# Shaping a nanobody against a DUF4878 protein

The target is a DUF4878 domain-containing protein from Campylobacterota. Its binding site is mostly helical, a hydrophobic patch bordered by charged residues and loops.

Target sequence: MPTREPQDIVAAYYQALYAGDLAEVKKLMKRESYFMTLESFGLRLALKDPLFRSQLKEIENPETLKEVETKLSGELASRRKNPQIEITSADLNGPGRQTVHFKEDGREKVLYFSKEDEGWKINYYAGRKVSATE

Starting nanobody: EVQLVESGGGLVQPGGSLRLSCAASGFTFGLYIMSWVRQAPGKGLEWVSYIDGIIGEINYADSVKGRFTISRDNSKNTLYLQMNSLRAEDTASYYCARFRFYLSGQTVWGQGTLVTVSS

Here is the predicted structure of the unmutated complex.
């Protein structure tokens, strides 16, 4: 099966995200990282809308997830963003772990990747140092 | 254990500035929404600002917008609040809070740091 390298996934992620193509975003990420991403983009709405806030708490429920995805897909696309992505490095950090450093419209960013059966996926836990207890 | 420790409070004259810090430990700091919440003497809690760790989104209460700046340094597990043009009504205990909806356990609070703005 063809797999993308992490540096190519960064560009695909931003393209899909701001197209509102959350089905593609979901494929590029570990499940838990995907849920965190939806929550972060939905935070402003969740603070003002108690129903949406409840939906985020129940995001593991498939019907609730579809409702969250529909609302955020439209909102993300309405932002009309097309950020310029410039990869600055892609570093192996151990077996099945990579870190990609890049710029989003000139701003320094980093994404972490773990290698899964289906290929590399964005995984917020893959490169971050964890405090002694999680 | 999860810990949040605020510092930087004190007595300051109106128009002055203070920088609050919140040292975090016991969790993956960069994955959480971090916020500042304040409580004036004899009053309820008032949300001040948040910063999200995933996308970096920042927001402020209208009462502090333009005067306060929230920031974080994930390499040091530290949250900051720069407070400028301080007013008497900013007098409060300021609390650092850790928050997420999906991965929610209990919201974690620090012990607070007192800011007093008076002549």
């Amino acid at each position: 099966m063809p797999t993308r390298e992490p540096q190519d996934i960064v560009a695909a992620y931003y393209q899909a995200l701001y197209a509102g193509d959350l089905a593609e975003v979901k494929k590029l990420m570990k499940r838990e990282s995907y849920f965190m991403t939806l929550e972060s983009f939905g935070l402003r709405l969740a603070l003002k809308d108690p129903l949406f806030r409840s939906q985020l708490k129940e995001i593991e429920n498939p019907e609730t997830l579809k409702e969250v995805e529909t609302k955020l897909s439209g909102e993300l696309a309405s932002r009309r963003k097309n950020p310029q992505i410039e990869i600055t490095s892609a570093d192996l950090n151990g077996p099945g772990r990579q870190t990609v450093h890049f710029k989003e419209d000139g701003r320094e960013k980093v994404l972490y990747f773990s290698k899964e059966d289906e290929g590399w996926k964005i995984n917020y836990y893959a490169g971050r140092k964890v405090s002694a207890t999680e | 254990e999860v810990q949040l420790v605020e510092s930087g409070g004190g007595l300051v004259q109106p128009g002055g500035s203070l920088r609050l810090s919140c040292a975090a430990s016991g969790f993956t700091f960069g994955l959480y929404i971090m916020s500042w919440v304040r409580q004036a003497p004899g009053k309820g809690l008032e949300w001040v600002s948040y910063i999200d760790g995933i996308i970096g989104e920042i927001n402020y209460a209208d009462s502090v917008k333009g005067r306060f700046t929230i920031s974080r340094d994930n390499s040091k597990n530290t949250l900051y609040l720069q407070m400028n043009s301080l007013r008497a009504e900013d007098t409060a205990s300021y609390y650092c809070a850790r928050f997420r909806f999906y991965l929610s356990g209990q919201t974690v609070w620090g012990q607070g740091t007192l800011v007093t703005v008076s002549s």

Every structure and binding outcome here comes from computation, and none is measured. Numbering runs sequentially along each chain rather than by an antibody scheme. Mutations are always in the binder, and each mutant is made from and compared with the incumbent, the best design so far.

## The edges of the site

In Gly30→Glu + Ile54→Glu, the original glycine has no steady partner, while Ile54 lies against target Met36, Ser40 and Tyr124. The prediction flags this pair as probably looser than the starting design. The binder shifts, Glu54 meets target Tyr112 and Tyr124, and binder Glu57 loses its salt bridge to target Arg44. A charge may suit this largely hydrophobic spot poorly.

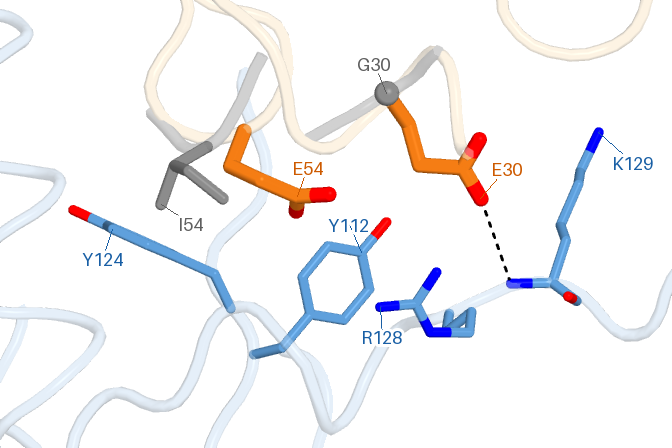
Gly30→Glu + Ile54→Glu near target Tyr112, Tyr124 and Arg128, with old side chains gray, new ones orange and target residues blue. Throughout, dashed lines are the polar contacts of just the one model drawn; the text goes by what most predictions agree on, which may be fewer bonds.

Thr28→Pro + Phe99→Leu + Leu103→Gly replaces a threonine grazing target Tyr125, Arg128 and Val130, an unengaged phenylalanine, and a leucine resting on target Glu32 and Met36. Predicted binding goes up, and all three mutations are carried forward. The new residues make only light contacts, but binder Tyr102 gains a hydrogen bond to target Glu32. CDR3 may settle better, though no single mutation can be credited.

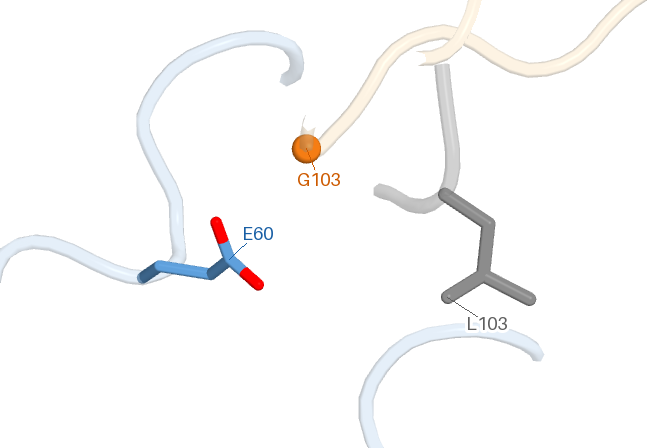
Leu103→Gly near target Glu60, with the old binder laid onto the new pose.

## Around target Glu39 and Ser40

Ile33→Lys + Ile55→Val + Tyr102→Trp alters the contacts with target Glu39 and Leu43 (from Ile33), Ser40 and Phe41 (from Ile55), and a patch including Glu32, Phe35 and Ile59 (from Tyr102). Here modelled binding worsens sharply. Lys33 forms a salt bridge with target Glu39 and Val55 keeps the same partners, but Trp102 lacks the hydrogen bond to target Glu32. That loss, or burying lysine beside target Leu43, may outweigh the bridge.

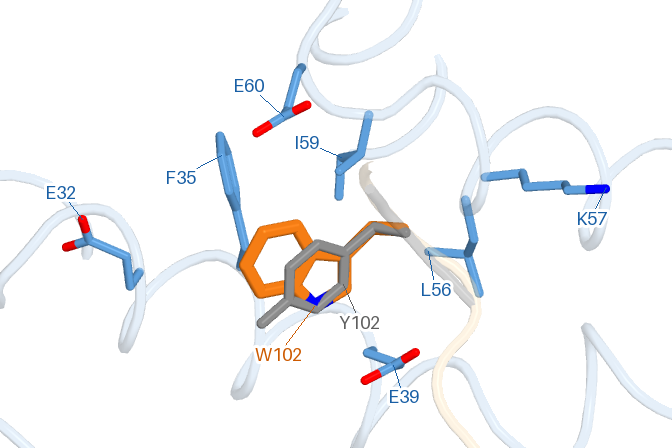
Tyr102→Trp among target Glu32, Phe35, Glu39 and Ile59.

Asp52→Asn + Gly103→Leu + Gln106→Leu changes an aspartate hydrogen-bonded to target Ser40, a glycine brushing target Lys57 and Glu60, and a glutamine without steady contacts. This mutant is predicted to bind far worse. Asn52 still bonds to the serine, but binder Tyr102 loses its bond to target Glu32, possibly a sign of a disturbed CDR3.

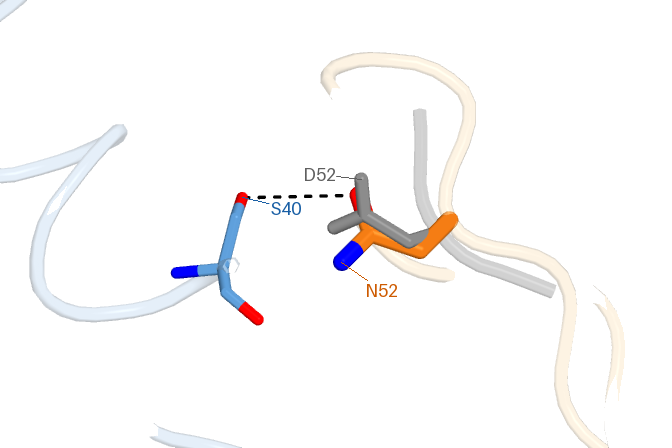
Asp52→Asn beside target Ser40.

Gly53→His + Leu99→Phe + Gly103→Leu restores two starting residues and replaces the unengaged Gly53. Leu99 only grazes target Leu43, and Gly103 target Lys57 and Glu60. Carrying these mutations, the binder is expected to be much weaker. His53 finds no partner, Leu103 leans on target Glu60, and binder Tyr102 no longer rests against target Glu32. The reversions may undo the earlier gain.

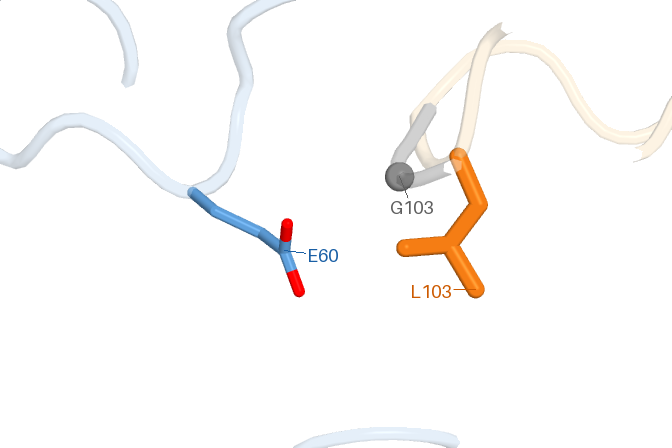
Gly103→Leu beside target Glu60.

Ile54→Met + Tyr102→Gln replaces the isoleucine on target Met36 and Tyr124 and the tyrosine bonded to target Glu32. The thing to know is that this greatly weakens the modelled interaction. Met54 keeps both partners, while Gln102 reaches target Phe35 and Ile59 but not Glu32. Glutamine probably cannot supply the ring's broad surface.

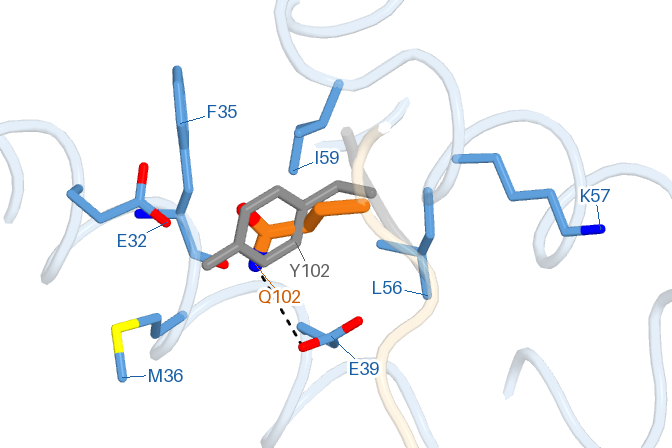
Tyr102→Gln among target Glu32, Phe35, Glu39 and Ile59.

## Along the helical face

Ile33→Phe + Ile55→Tyr + Phe101→Asp enlarges the isoleucines over target Leu43 and Phe41, and replaces a ring nestled among target Glu39, Leu43, Arg53 and Leu56. The prediction flags a far looser complex. No reliable placement emerges, so new contacts cannot be read. Crowding and the lost ring are both plausible causes.

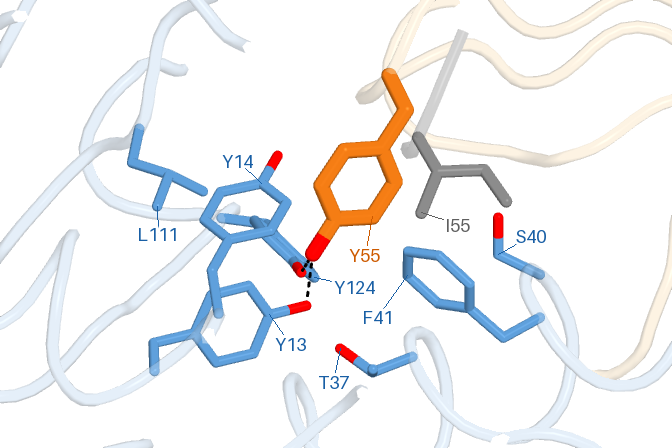
Ile55→Tyr near target Ser40, Phe41 and Tyr124.

Before Ile55→Val + Glu57→Leu + Asn59→Gln, Ile55 covers target Ser40 and Phe41, Glu57 pairs with target Arg44, and Asn59 brushes that arginine. Computed binding goes down steeply. Val55 retains its partners and Gln59 reaches target Leu47, but Leu57 cannot form the salt bridge, which is the likeliest cost.

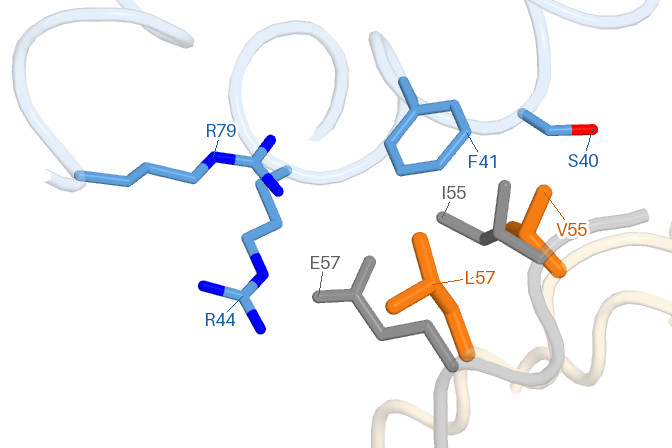
Ile55→Val + Glu57→Leu near target Ser40, Phe41 and Arg44.

Arg100→Trp + Tyr102→Leu exchanges the arginine paired with target Glu39 and the tyrosine spanning target Glu32, Phe35 and Ile59. With this pair, predicted binding worsens greatly. The binder has no dependable pose, perhaps because both side chains that bond to these glutamates are gone.

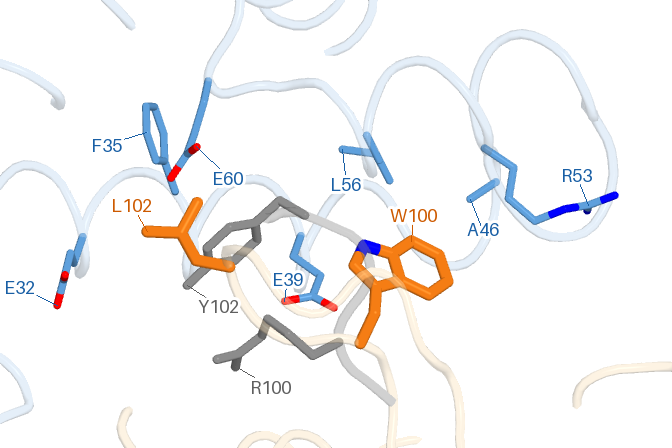
Arg100→Trp + Tyr102→Leu near target Glu32, Phe35 and Glu39.

Leu31→Met + Ile33→His + Phe101→Asp changes the leucine on target Met36, Tyr124 and Tyr125, plus two residues sharing target Glu39 and Leu43. This mutant is modelled to bind far worse. Its placement is too uncertain to interpret. Both Asp101 mutants behave this way, suggesting that a carboxylate cannot replace the ring beside target Glu39.

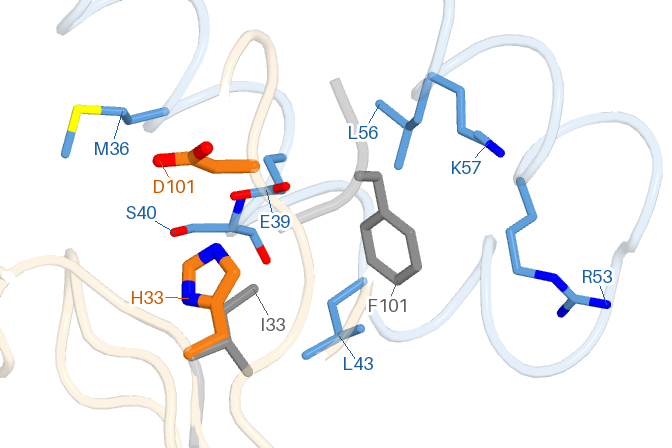
Ile33→His + Phe101→Asp laid onto the incumbent's pose, near target Glu39, Leu43 and Leu56.

## The charged border and its neighbours

Gly30→Asp + Gly103→Arg + Gln106→Lys involves positions where only Gly103 touches the target, lightly, at Lys57 and Glu60. Carrying these charges, the binder is predicted to be about as strong as the incumbent, which stays. Asp30 pairs with target Arg128 and Arg103 with target Glu32, while binder Ile54 leaves target Met36. Exposed salt bridges may barely repay the cost of shedding water.

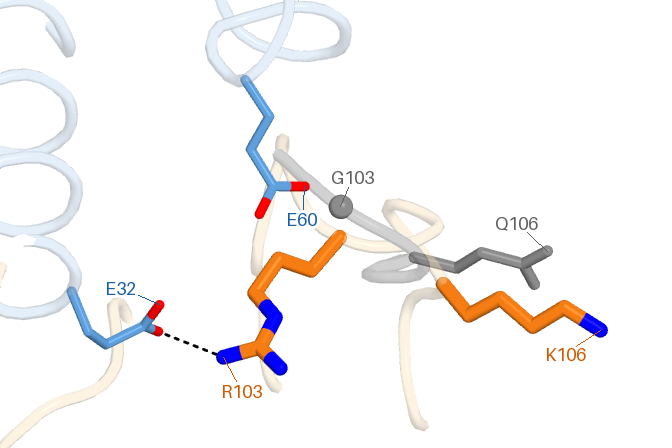
Gly103→Arg + Gln106→Lys, with target Glu32 and Glu60.

Ile54→Met + Glu57→Gln + Leu99→Arg replaces the partners of target Met36 and Tyr124, of Arg44 and, faintly, of Leu43, respectively. Together they weaken the predicted interaction. Met54 keeps its contacts, Arg99 only grazes target Glu39, and Gln57 rests on target Phe41. Losing the Arg44 salt bridge again looks costly.

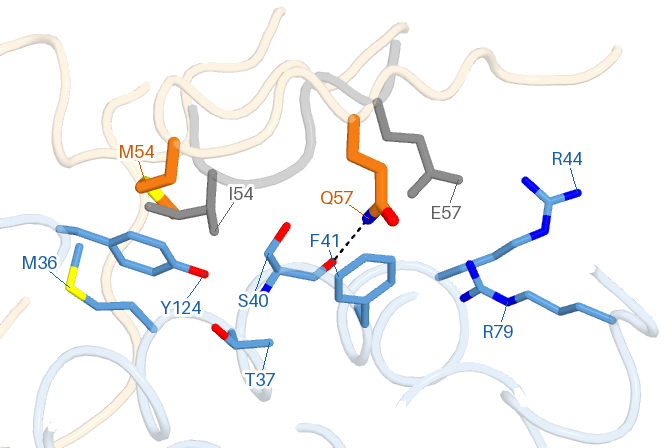
Ile54→Met + Glu57→Gln near target Met36, Phe41, Arg44 and Tyr124.

Asp52→Asn + Thr107→Asp changes the hydrogen-bond partner of target Ser40 and a threonine with no steady contact. The computation flags this mutant as much looser. Asn52 keeps the bond and Asp107 stays unengaged, so the contacts do not explain the result. Both Asn52 mutants fare badly, hinting that aspartate itself matters.

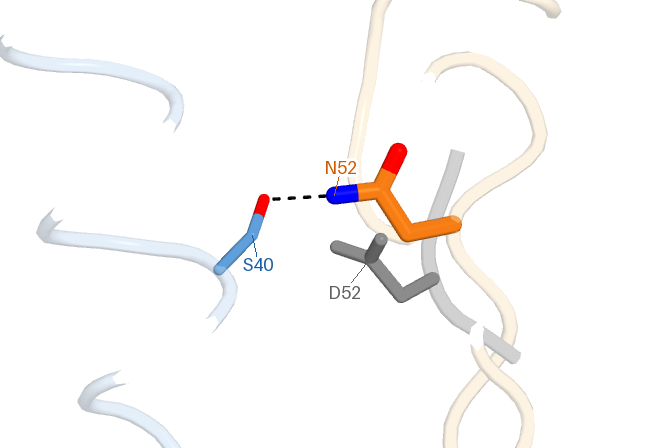
Asp52→Asn next to target Ser40.

Leu31→Phe + Tyr50→Gln + Tyr102→Asn spans the site: Leu31 sits by target Tyr124, Tyr50 on target Leu43 and Leu47, and Tyr102 by target Phe35. Expected binding drops a long way. The binder shifts, Phe31 meets target Tyr112 and Tyr124, Gln50 scarcely reaches target Leu43, and Asn102 offers only a backbone hydrogen bond to target Glu39. The amides probably leave hydrophobic surface uncovered.

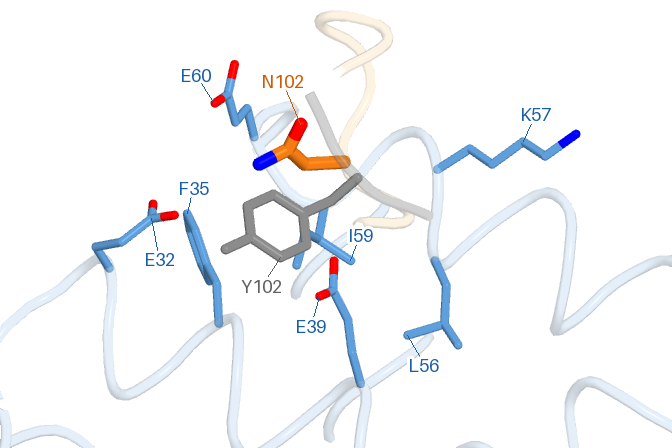
Tyr102→Asn among target Glu32, Phe35, Glu39 and Ile59.

In Gly56→Asp + Gln106→Lys, neither original residue has a steady target contact. Here predicted binding improves, and both mutations join the incumbent. Asp56 forms a salt bridge with target Lys109, on a strand, while binder Arg100 gains one with target Glu32 and binder Leu99 settles on target Leu43. Lys106 remains unengaged, so Asp56 is the likelier contributor, though it is not tested alone.

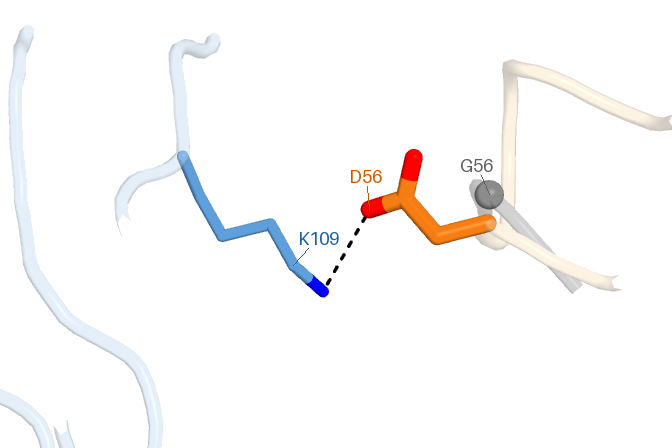
Gly56→Asp beside target Lys109.

## The CDR1 and CDR3 flanks

Phe27→Trp + Pro28→Asp + Ile33→Leu replaces an unengaged phenylalanine, a proline skimming target Tyr125 and the isoleucine on target Leu43. For this mutant, the modelled interface binds worse. Asp28 hydrogen-bonds to target Tyr112 and Leu33 keeps its partner, but the pose shifts, loosening binder Leu99 from target Leu43 and binder Arg100 from target Glu39. Gains at the edge may come at the centre's expense.

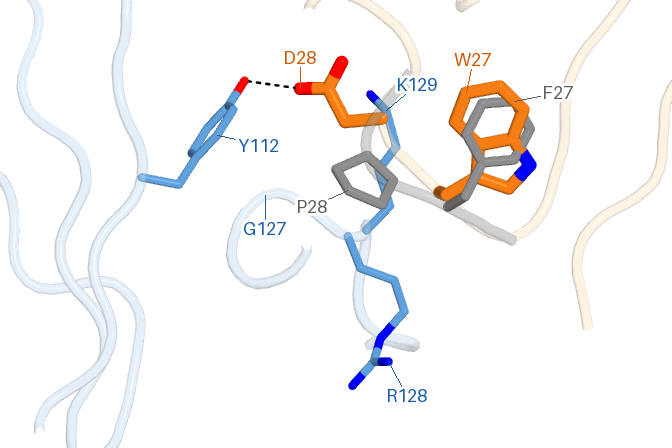
Phe27→Trp + Pro28→Asp near target Tyr112, Arg128 and Lys129, with the old binder laid onto the new pose.

Ile54→Leu + Tyr102→Leu changes the isoleucine now on target Ser40 and Tyr124 and the tyrosine bonded to target Glu32. With both leucines, the binder is predicted to be weaker. Leu54 trades target Ser40 for Met36, and Leu102 covers target Phe35, Met36 and Glu39. Target Glu32 loses both the tyrosine's hydrogen bond and its bridge to binder Arg100, which may explain the decline.

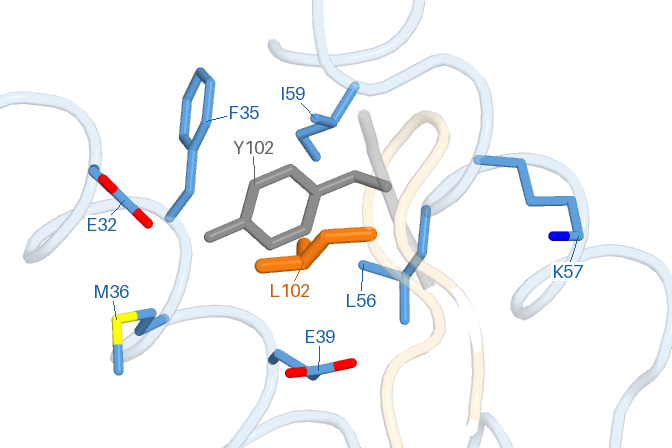
Tyr102→Leu among target Glu32, Phe35, Met36 and Glu39.

## The whole interface

The best design carries Thr28→Pro + Gly56→Asp + Phe99→Leu + Leu103→Gly + Gln106→Lys. It is predicted to bind far better than the start, with a confidently modelled interface.

Final sequence: EVQLVESGGGLVQPGGSLRLSCAASGFPFGLYIMSWVRQAPGKGLEWVSYIDGIIDEINYADSVKGRFTISRDNSKNTLYLQMNSLRAEDTASYYCARLRFYGSGKTVWGQGTLVTVSS

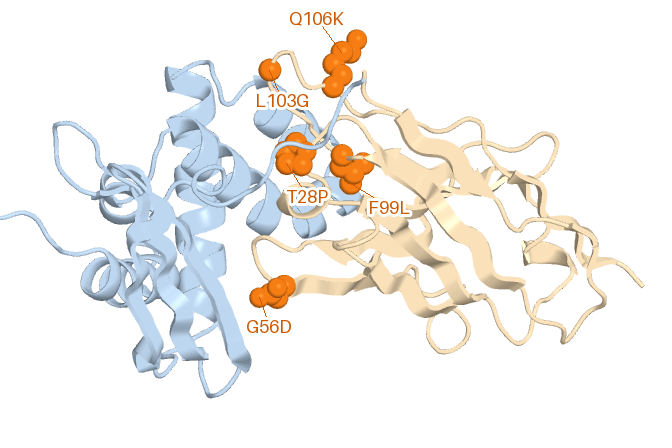
The final complex, with the target pale blue, the binder pale orange and side chains that differ from the start as orange spheres.

The predictions favor a hydrophobic core ringed by matched charges, although mutations made in groups leave each position's role an inference. In CDR3, they favor aromatic Phe101 against target Leu43 and Leu56, Tyr102 with both its ring and its hydrogen bond to target Glu32, and positive Arg100 facing target Glu32 and Glu39, flanked by binder Leu99 and Gly103. CDR2 does best with acids: Asp52 at target Ser40, Asp56 at target Lys109 and Glu57 at target Arg44. Binder Leu31, Ile33, Tyr50, Ile54 and Ile55 supply further hydrophobic cover.

The predictions disfavor charges at core hydrophobic positions, neutralizing the CDR2 acids, and replacing Phe101 or Tyr102. An added salt bridge or hydrogen bond is not enough by itself, and looks most useful when the central contacts survive.